Side-chain swaps in a minibinder against a chalcone isomerase domain-containing protein

The target was a chalcone isomerase domain-containing protein from Pseudomonadaceae, with this sequence: MPLPLRPLTLALMLTMSCASTADAALELRNQHLFRYLLVDVYTAELYSTPDTPLAQALASEQPLRLTLRYHRNIDRDDLTKAALTTLERQHGSEQVEQWQDELTALHEAFRDVSAGDTYSLDRRPDGSLELYYNDSLAYRSDTPGLATLYLGIWLDEDGLSEGLRSALLK

The starting minibinder had this sequence: QHMSEEEIREKIDEIKESLSQLRELTRDAKEEYERLKESGDYEAAEKALKEFIIKFFNAVKALVDYIIELLEKLLQ

Computed backbone of the complex, before any changes:
């Protein structure tokens, strides 16, 4: 049995295996109905990499998707105001101002939502942020850290709602 | 029509969350009002206060209606 051919064959197969696993589908981890002042606003759904504990996915900056399925009409200005108010509480106005260009471009892609509409925020394997409106790509940014910053509105301390954060991270 | 102890606790938690949200809304509205006054934008400050008052009483009405509905279910 020729020993030299076996190591080469194994290395080739390992190379092909690595190339085939780059974009594994995400799976639903948790979902929760978000209410504000007793009004149903949206159902939030958090997706992460299969076979990876959610805590590890969060700690190691792995791919995440947050989908918001709205139950009522909301103006885009209210969506963007809630986001900026939360970010300013989390980070302070000076730090949020450093993100002003990126946040402005992202928020320009927001539209008024009607009941039944969805927005999805994807942190891609390369760290980029993608925004989907009703499953159509509405915005993409390669700016490092933007996806993690924005998802922090729902997933970090002092965010939009501790009750929602706790339910999504359980 | 009978509610379990767990269902009752869940409704109470929703009421507590709504009260926490109302407290936060009030704090944010006070801060916005004071910021606008300090910047000299008195017309915007008064508008923000009026909008807050309307939101506040709408939220209080929703809370009272929710509590009444819960009490009515408990009496069945």
């Amino acid at each position: 049995m020729p020993l030299p051919l076996r190591p080469l064959t194994l290395a080739l197969m390992l190379t092909m295996s690595c190339a085939s696993t780059a974009d594994a589908a995400l799976e639903l981890r948790n979902q929760h109905l978000f209410r504000y002042l007793l009004v149903d606003v949206y159902t939030a759904e958090l997706y992460s990499t299969p076979d990876t504990p959610l805590a590890q996915a969060l700690a190691s900056e792995q791919p995440l998707r947050l989908t918001l399925r709205y139950h009522r009409n909301i103006d885009r200005d209210d969506l963007t105001k809630a986001a900026l108010t939360t970010l300013e509480r989390q980070h302070g106005s000076e730090q949020v101002e450093q993100w002003q260009d990126e946040l402005t471009a992202l928020h320009e892609a927001f539209r008024d939502v009607s009941a039944g509409d969805t927005y999805s925020l994807d942190r891609r394997p390369d760290g980029s942020l993608e925004l989907y409106y009703n499953d159509s790509l509405a915005y993409r940014s390669d700016t490092p850290g933007l996806a993690t910053l924005y998802l922090g509105i729902w997933l970090d301390e002092d965010g939009l709602s501790e009750g929602l954060r706790s339910a999504l991270l359980k | 029509q009978h509610m379990s102890e767990e269902e009752i606790r869940e409704k109470i938690d929703e009421i507590k969350e709504s009260l926490s949200q109302l407290r936060e809304l009030t704090r944010d509205a006070k801060e916005e009002y004071e910021r606008l006054k300090e910047s000299g934008d008195y017309e915007a400050a008064e508008k923000a206060l009026k909008e807050f008052i309307i939101k506040f009483f709408n939220a209080v009405k929703a809370l009272v209606d929710y509590i009444i509905e819960l009490l009515e279910k408990l009496l069945q």

All structures and changes in binding described here were predicted by computation, and none was measured.

The first variant combined E17V, Q21K and D28S in the binder's first helix. E17 had hydrogen-bonded to target S161, and D28 had no steady partner. Q21 had hydrogen-bonded to the backbone of target R35 and L37 while resting against Y36 and L37. As a result of these swaps, much predicted affinity was lost. No reliable bound arrangement emerged. Losing the glutamine's backbone bonds was a plausible cause, though no swap was tested alone.

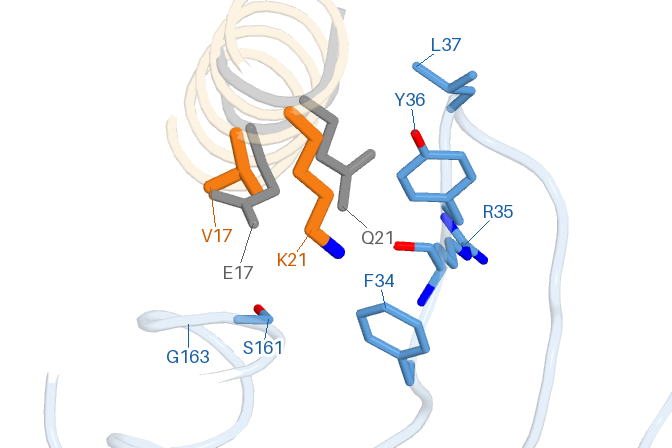
Q21K and E17V, with the variant laid onto the earlier pose, near target F34, R35, Y36, L37, S161 and G163 (old side chains gray, new orange, target blue). Throughout, dashed lines are the polar contacts of just the one model drawn; the discussion ignores those that don't recur across predictions.

A59M, in the second helix, replaced an alanine that lay against target L37. The predicted affinity of this variant, set against the starting design, came out far behind. The binder could not be placed with confidence, which suggested that methionine was too large for the space beside that leucine.

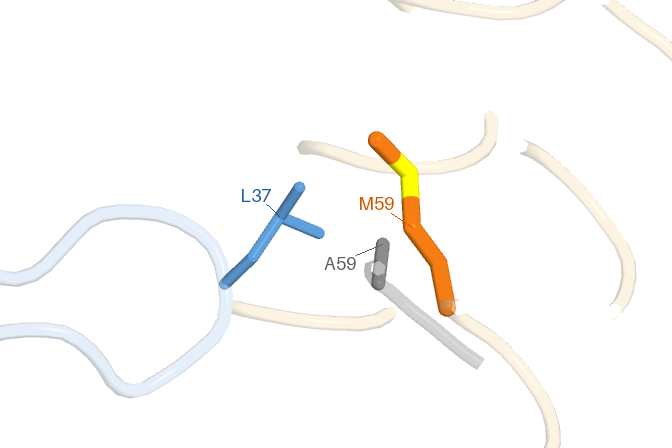
A59M beside target L37.

Q1S changed the binder's N-terminal residue, which made no lasting contact with the target. With this swap, computed binding came out about equal to that of the starting design. The serine also stayed clear, presumably leaving the interface undisturbed.

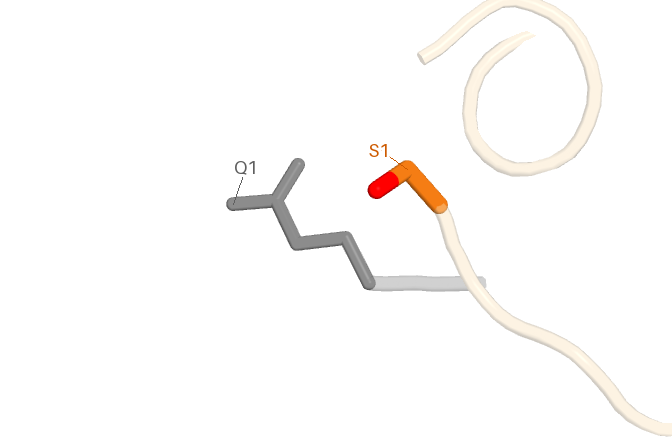
Q1S, with the old binder laid onto the new pose and no target residue close enough to draw.

A59F, L63K and Y66A were made together in the second helix, where A59 had touched target L37, and L63 and Y66 had touched target L38. After these swaps, the predicted affinity was far lower. The model found no convincing placement. Crowding, a charge beside a leucine and the loss of a ring could each have spoiled this nonpolar patch.

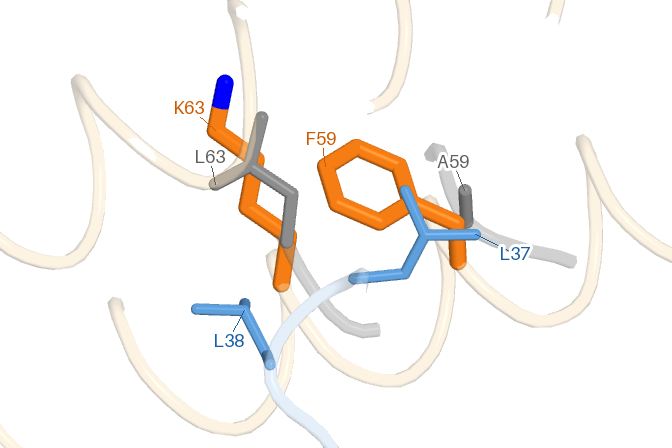
A59F and L63K beside target L37 and L38.

Y66L altered only the binder tyrosine that leaned on target L38. Carrying it, the binder was expected to attach about as firmly as the starting design, which remained the best design so far. Leucine kept the same contact, so neither the aromatic ring nor its hydroxyl seemed necessary.

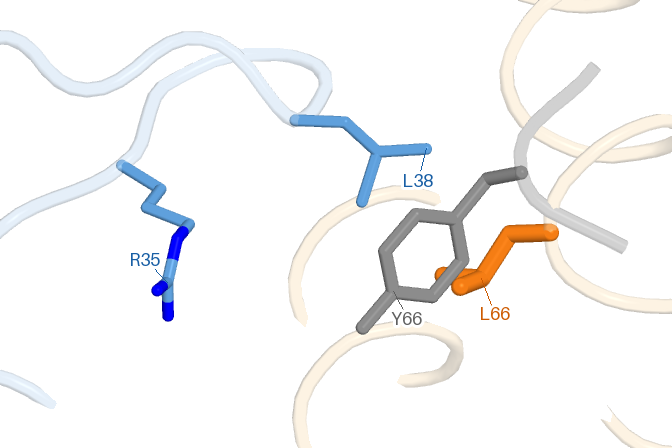
Y66L with target R35 and L38.

E14Q, E24N and E31R replaced glutamates along the first helix. E14 had formed a salt bridge with target R35 and E24 with target R89, while E31 had no stable contact. As a result of the swaps, predicted affinity was gained, and all three were carried forward. Binder Q14 hydrogen-bonded to and lay against target R35. Binder N24 and R31 had no steady partners, but D28 took over the salt bridge to target R89. Reducing the helix's negative charge may have favored this new pairing, although the individual contributions could not be separated.

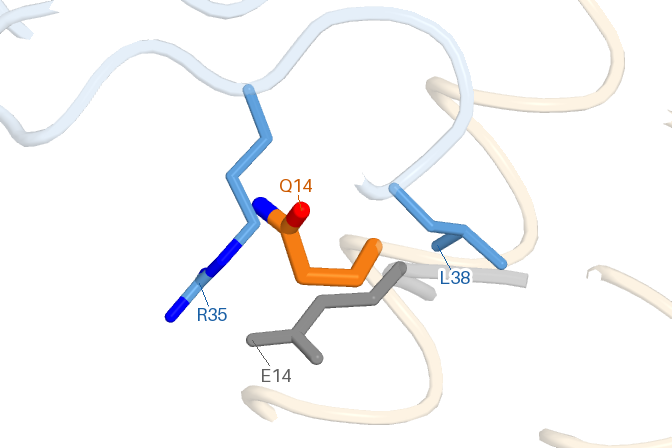
E14Q with target R35 and L38.

E6Q removed a charge early in the first helix, at a position outside the interface. The variant's modelled affinity came out even with the best design so far, and the swap was not kept. Binder Q6 remained out of contact, although D28 now touched target T85. Charge at this distant site appeared to matter little.

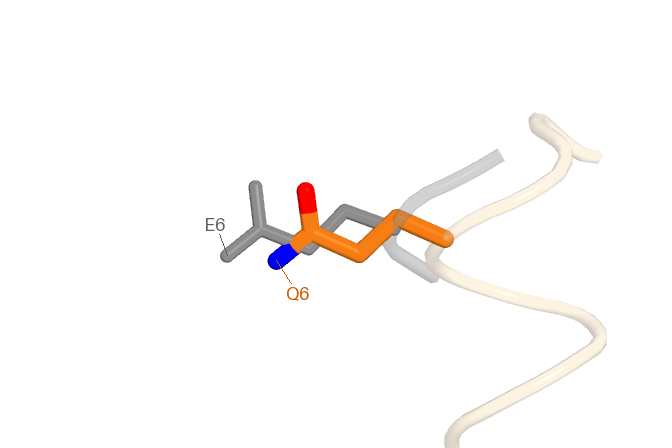
E6Q, with no target residue near enough to draw.

L63W enlarged a second-helix leucine that sat against target L38. With it, predicted binding came out weaker than for the best design so far. The tryptophan still met L38, and binder S18 gained contact with target L37. The contacts did not explain the loss, though the bulky ring may have fitted awkwardly.

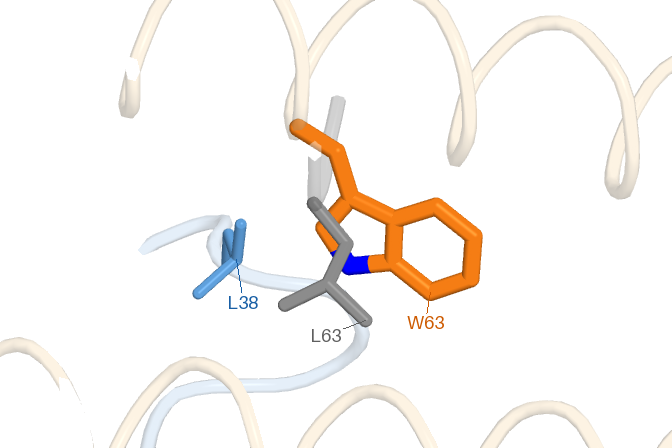
L63W beside target L38.

L22Q, A62V and Y66Q involved both helices. L22 had packed against target L37, while A62 had grazed target L38 and Y66 had rested on it. After these swaps, the computed affinity was much lower. Binder Q22 hydrogen-bonded to target Y36, V62 met both target leucines, and Q66 met L38. New contacts joined binder N24, L25 and R27 to target R89, Y36 and D158, respectively. However, binder S18 and L63 left target L38, and Q21 lost its bond to the backbone of target L37. Together, the swaps seemed to have shifted the binder, perhaps because polar glutamines made poor neighbors for the leucines.

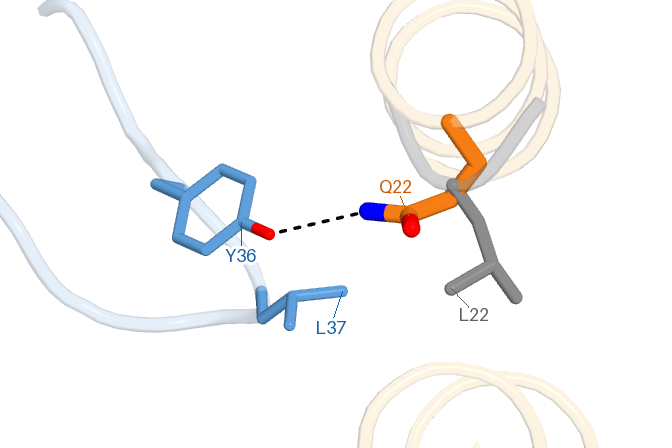
L22Q with target Y36 and L37.

Q14D, E17L and S18Y changed first-helix residues that had, respectively, hydrogen-bonded to target R35, hydrogen-bonded to target S161 and touched target L38. Carrying them, the binder was predicted to attach less firmly. Its D14 formed a salt bridge with R35 and touched L38, L17 only brushed R35, and Y18 lay against target L37 and L38. Binder A59 and L63 lost their hold on those leucines, so the tyrosine may have wedged the second helix away, though the other swaps could also have contributed.

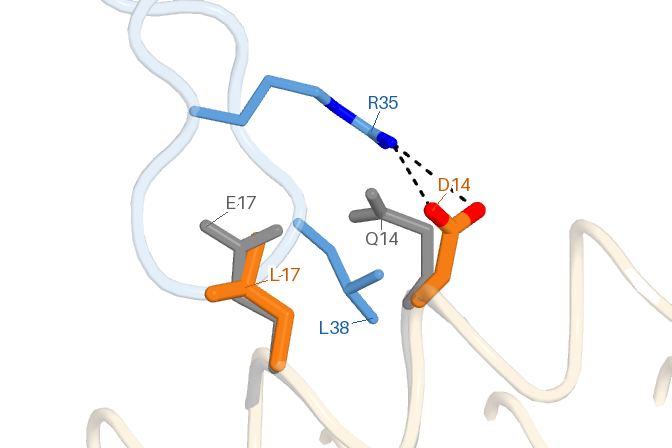
Q14D and E17L with target R35 and L38, the old binder laid onto the new pose.

E17D shortened the first-helix side chain that hydrogen-bonded to target S161, while preserving its charge. As a result, predicted affinity was gained, and the variant became the best design so far. Binder D17 itself only grazed target G163. Further along the helix, N24 and R27 settled against target R89, and R27 formed a salt bridge with target D158. The shorter acid may have let the helix seat more closely.

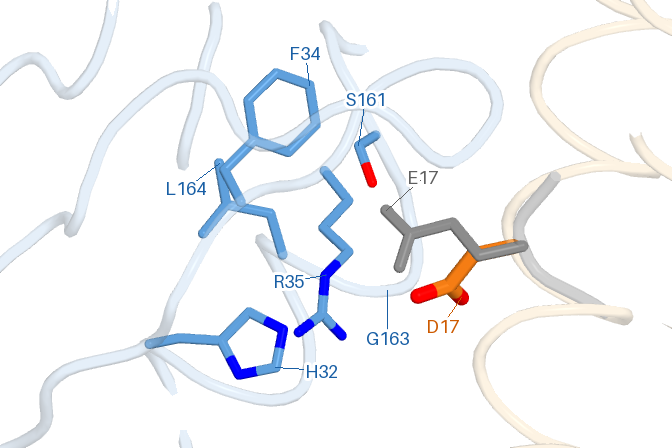
E17D among target H32, F34, R35, S161, G163 and L164.

N24S trimmed the binder asparagine that now rested on target R89. Its predicted affinity, set against the best design so far, came out behind. The serine made no lasting contact, binder R27 lost target R89 and D158, and binder D28 lost target T85. Serine was probably too short to support this part of the interface.

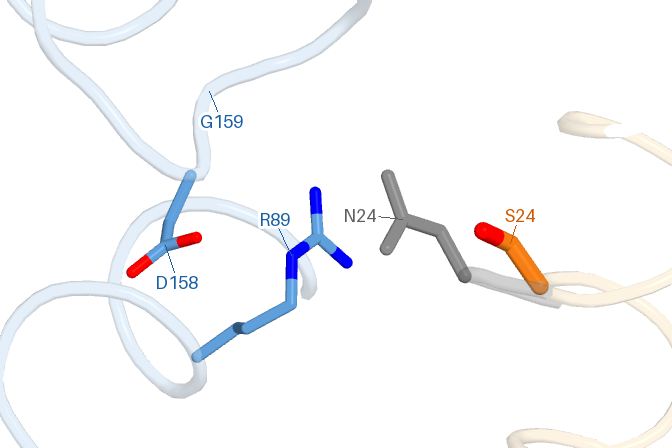
N24S with target R89, D158 and G159.

Q14L put a nonpolar side chain where the binder's glutamine had lain against target R35. With it, modelled binding came out about equal to the best design so far, and glutamine was retained. The leucine touched target R35 and L38, while binder D17 gained hydrogen bonds to target S161 and the G163 backbone. Position 14 apparently tolerated either side chain, and the added contacts brought no clear benefit.

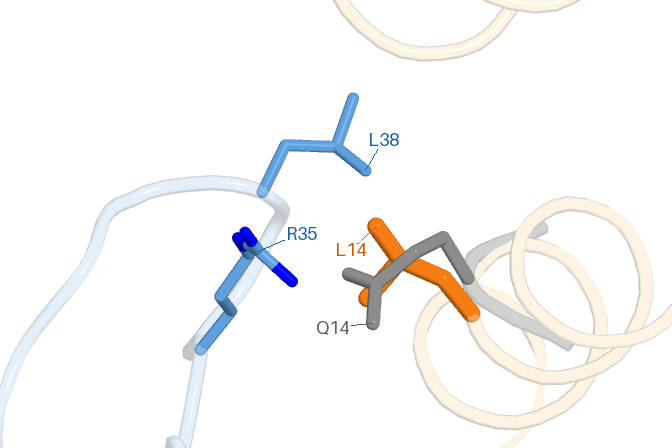
Q14L with target R35 and L38.

S18T added a methyl group to the first-helix serine that touched target L38. After this swap, the predicted affinity was higher, and it was carried forward. Threonine kept the contact, binder Q14 also reached L38, and binder D17 hydrogen-bonded to target S161 and the G163 backbone. Because those bonds had also appeared with Q14L without a gain, a snugger fit around L38 seemed the likelier explanation.

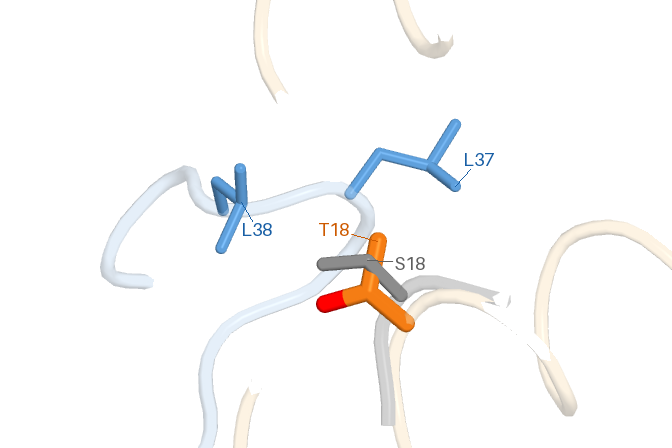
S18T beside target L37 and L38.

Y66A, this time alone, removed the second-helix ring lying on target L38. Carrying it, the binder was expected to attach less firmly. Alanine scarcely reached L38, and binder L63 lost that contact. Binder Q14 also lost its hydrogen bond to target R35, and D17 its packing against target G163. Given the earlier tolerance of leucine, position 66 appeared to need nonpolar bulk.

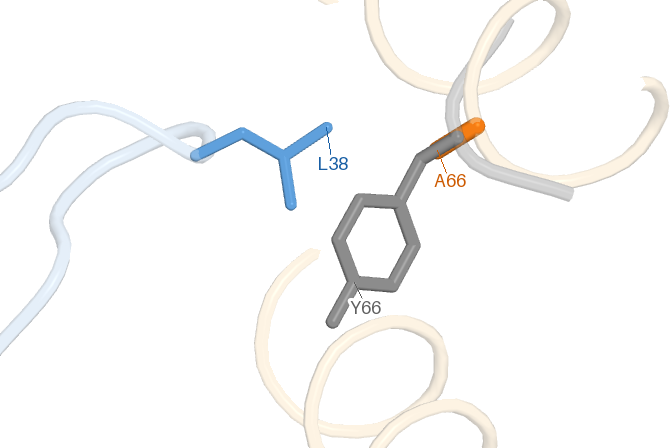
Y66A beside target L38.

R31Y replaced a first-helix arginine that only skimmed target E88 and R89. As a result, predicted affinity was lost. Tyrosine found no steady partner, binder R27 lost its salt bridge to target D158, and binder D28 no longer packed against target R89. The arginine may have helped position the helix through a loose attraction to target E88.

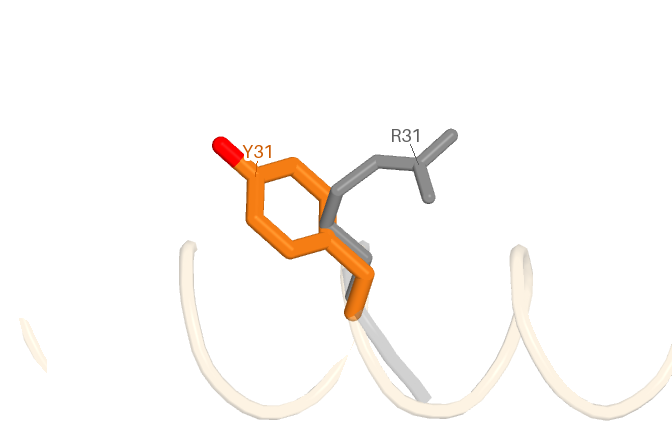
R31Y, with the old binder laid onto the new pose and no target residue close enough to draw.

R27K exchanged the first-helix arginine that paired with target D158 and lay against target R89 despite their like charges. The variant's computed affinity came out even with the best design so far, and the swap was not kept. Lysine made no stable contact. The salt bridge may have been offset by repulsion from R89, and it was unlikely by itself to explain the earlier gains and losses.

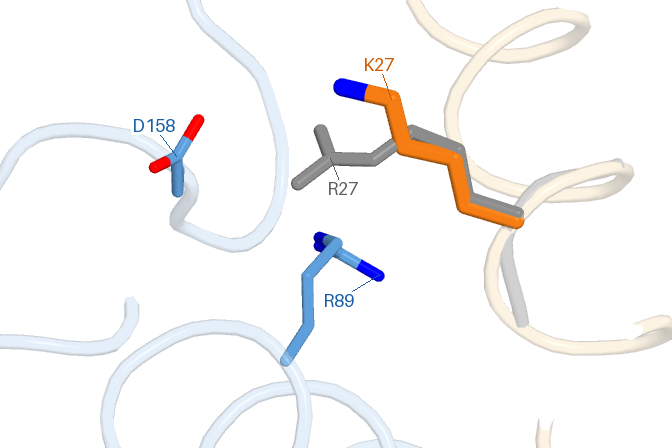
R27K with target R89 and D158.

S20R, A62D and L63A spanned both helices. S20 had lightly touched target E162, A62 had brushed target L38, and L63 had packed against L38. With these swaps, predicted binding came out weaker than for the best design so far. Binder R20 rested on E162 without forming a salt bridge, while D62 and A63 hardly reached L38. Binder T18 and D17 also lost their packing against target L38 and G163, respectively. Removing nonpolar cover from L38 and placing a charge nearby were plausible causes, though neither was isolated.

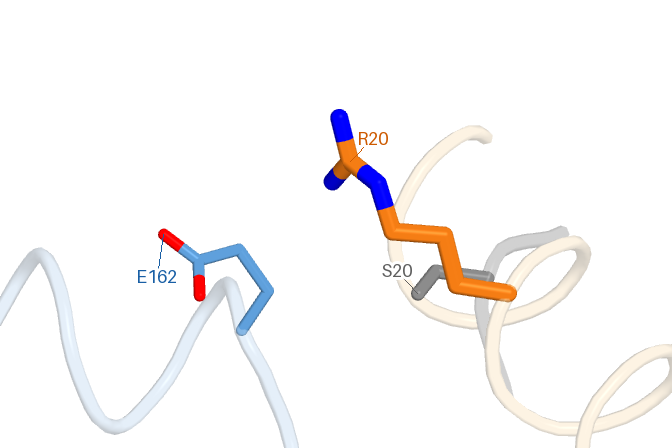
S20R beside target E162.

The best design overall carried E14Q, E17D, S18T, E24N and E31R. It had a confidently modelled interface and was predicted to bind far better than the starting design. Its sequence was: QHMSEEEIREKIDQIKDTLSQLRNLTRDAKREYERLKESGDYEAAEKALKEFIIKFFNAVKALVDYIIELLEKLLQ

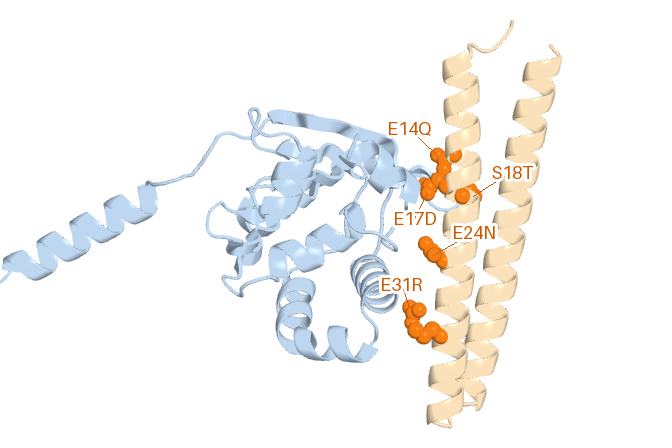
The whole final complex, with the target pale blue, the binder pale orange and side chains that differ from the start as orange spheres.

The predictions favored a closely fitted, largely nonpolar surface around target L37 and L38. Binder L22, K55 and A59 met L37, while T18, L63 and Y66 met L38. Threonine was preferred to serine at 18, small alanine to methionine at 59, and leucine to tryptophan at 63, whereas 66 accepted tyrosine or leucine. Polar binder residues bordered this patch: Q21 bonded to the target backbone, a short acid at 17 met target S161 and G163, and glutamine or leucine at 14 lay against target R35. Near target R89, the favored arrangement had asparagine at binder position 24, a salt bridge from D28 and arginine at 31, with either arginine or lysine at 27. The predictions argued against enlarging positions 59 or 63, trimming 24 to serine or 66 to alanine and, on the evidence of combined swaps only, replacing binder Q21 or making the nonpolar patch more polar.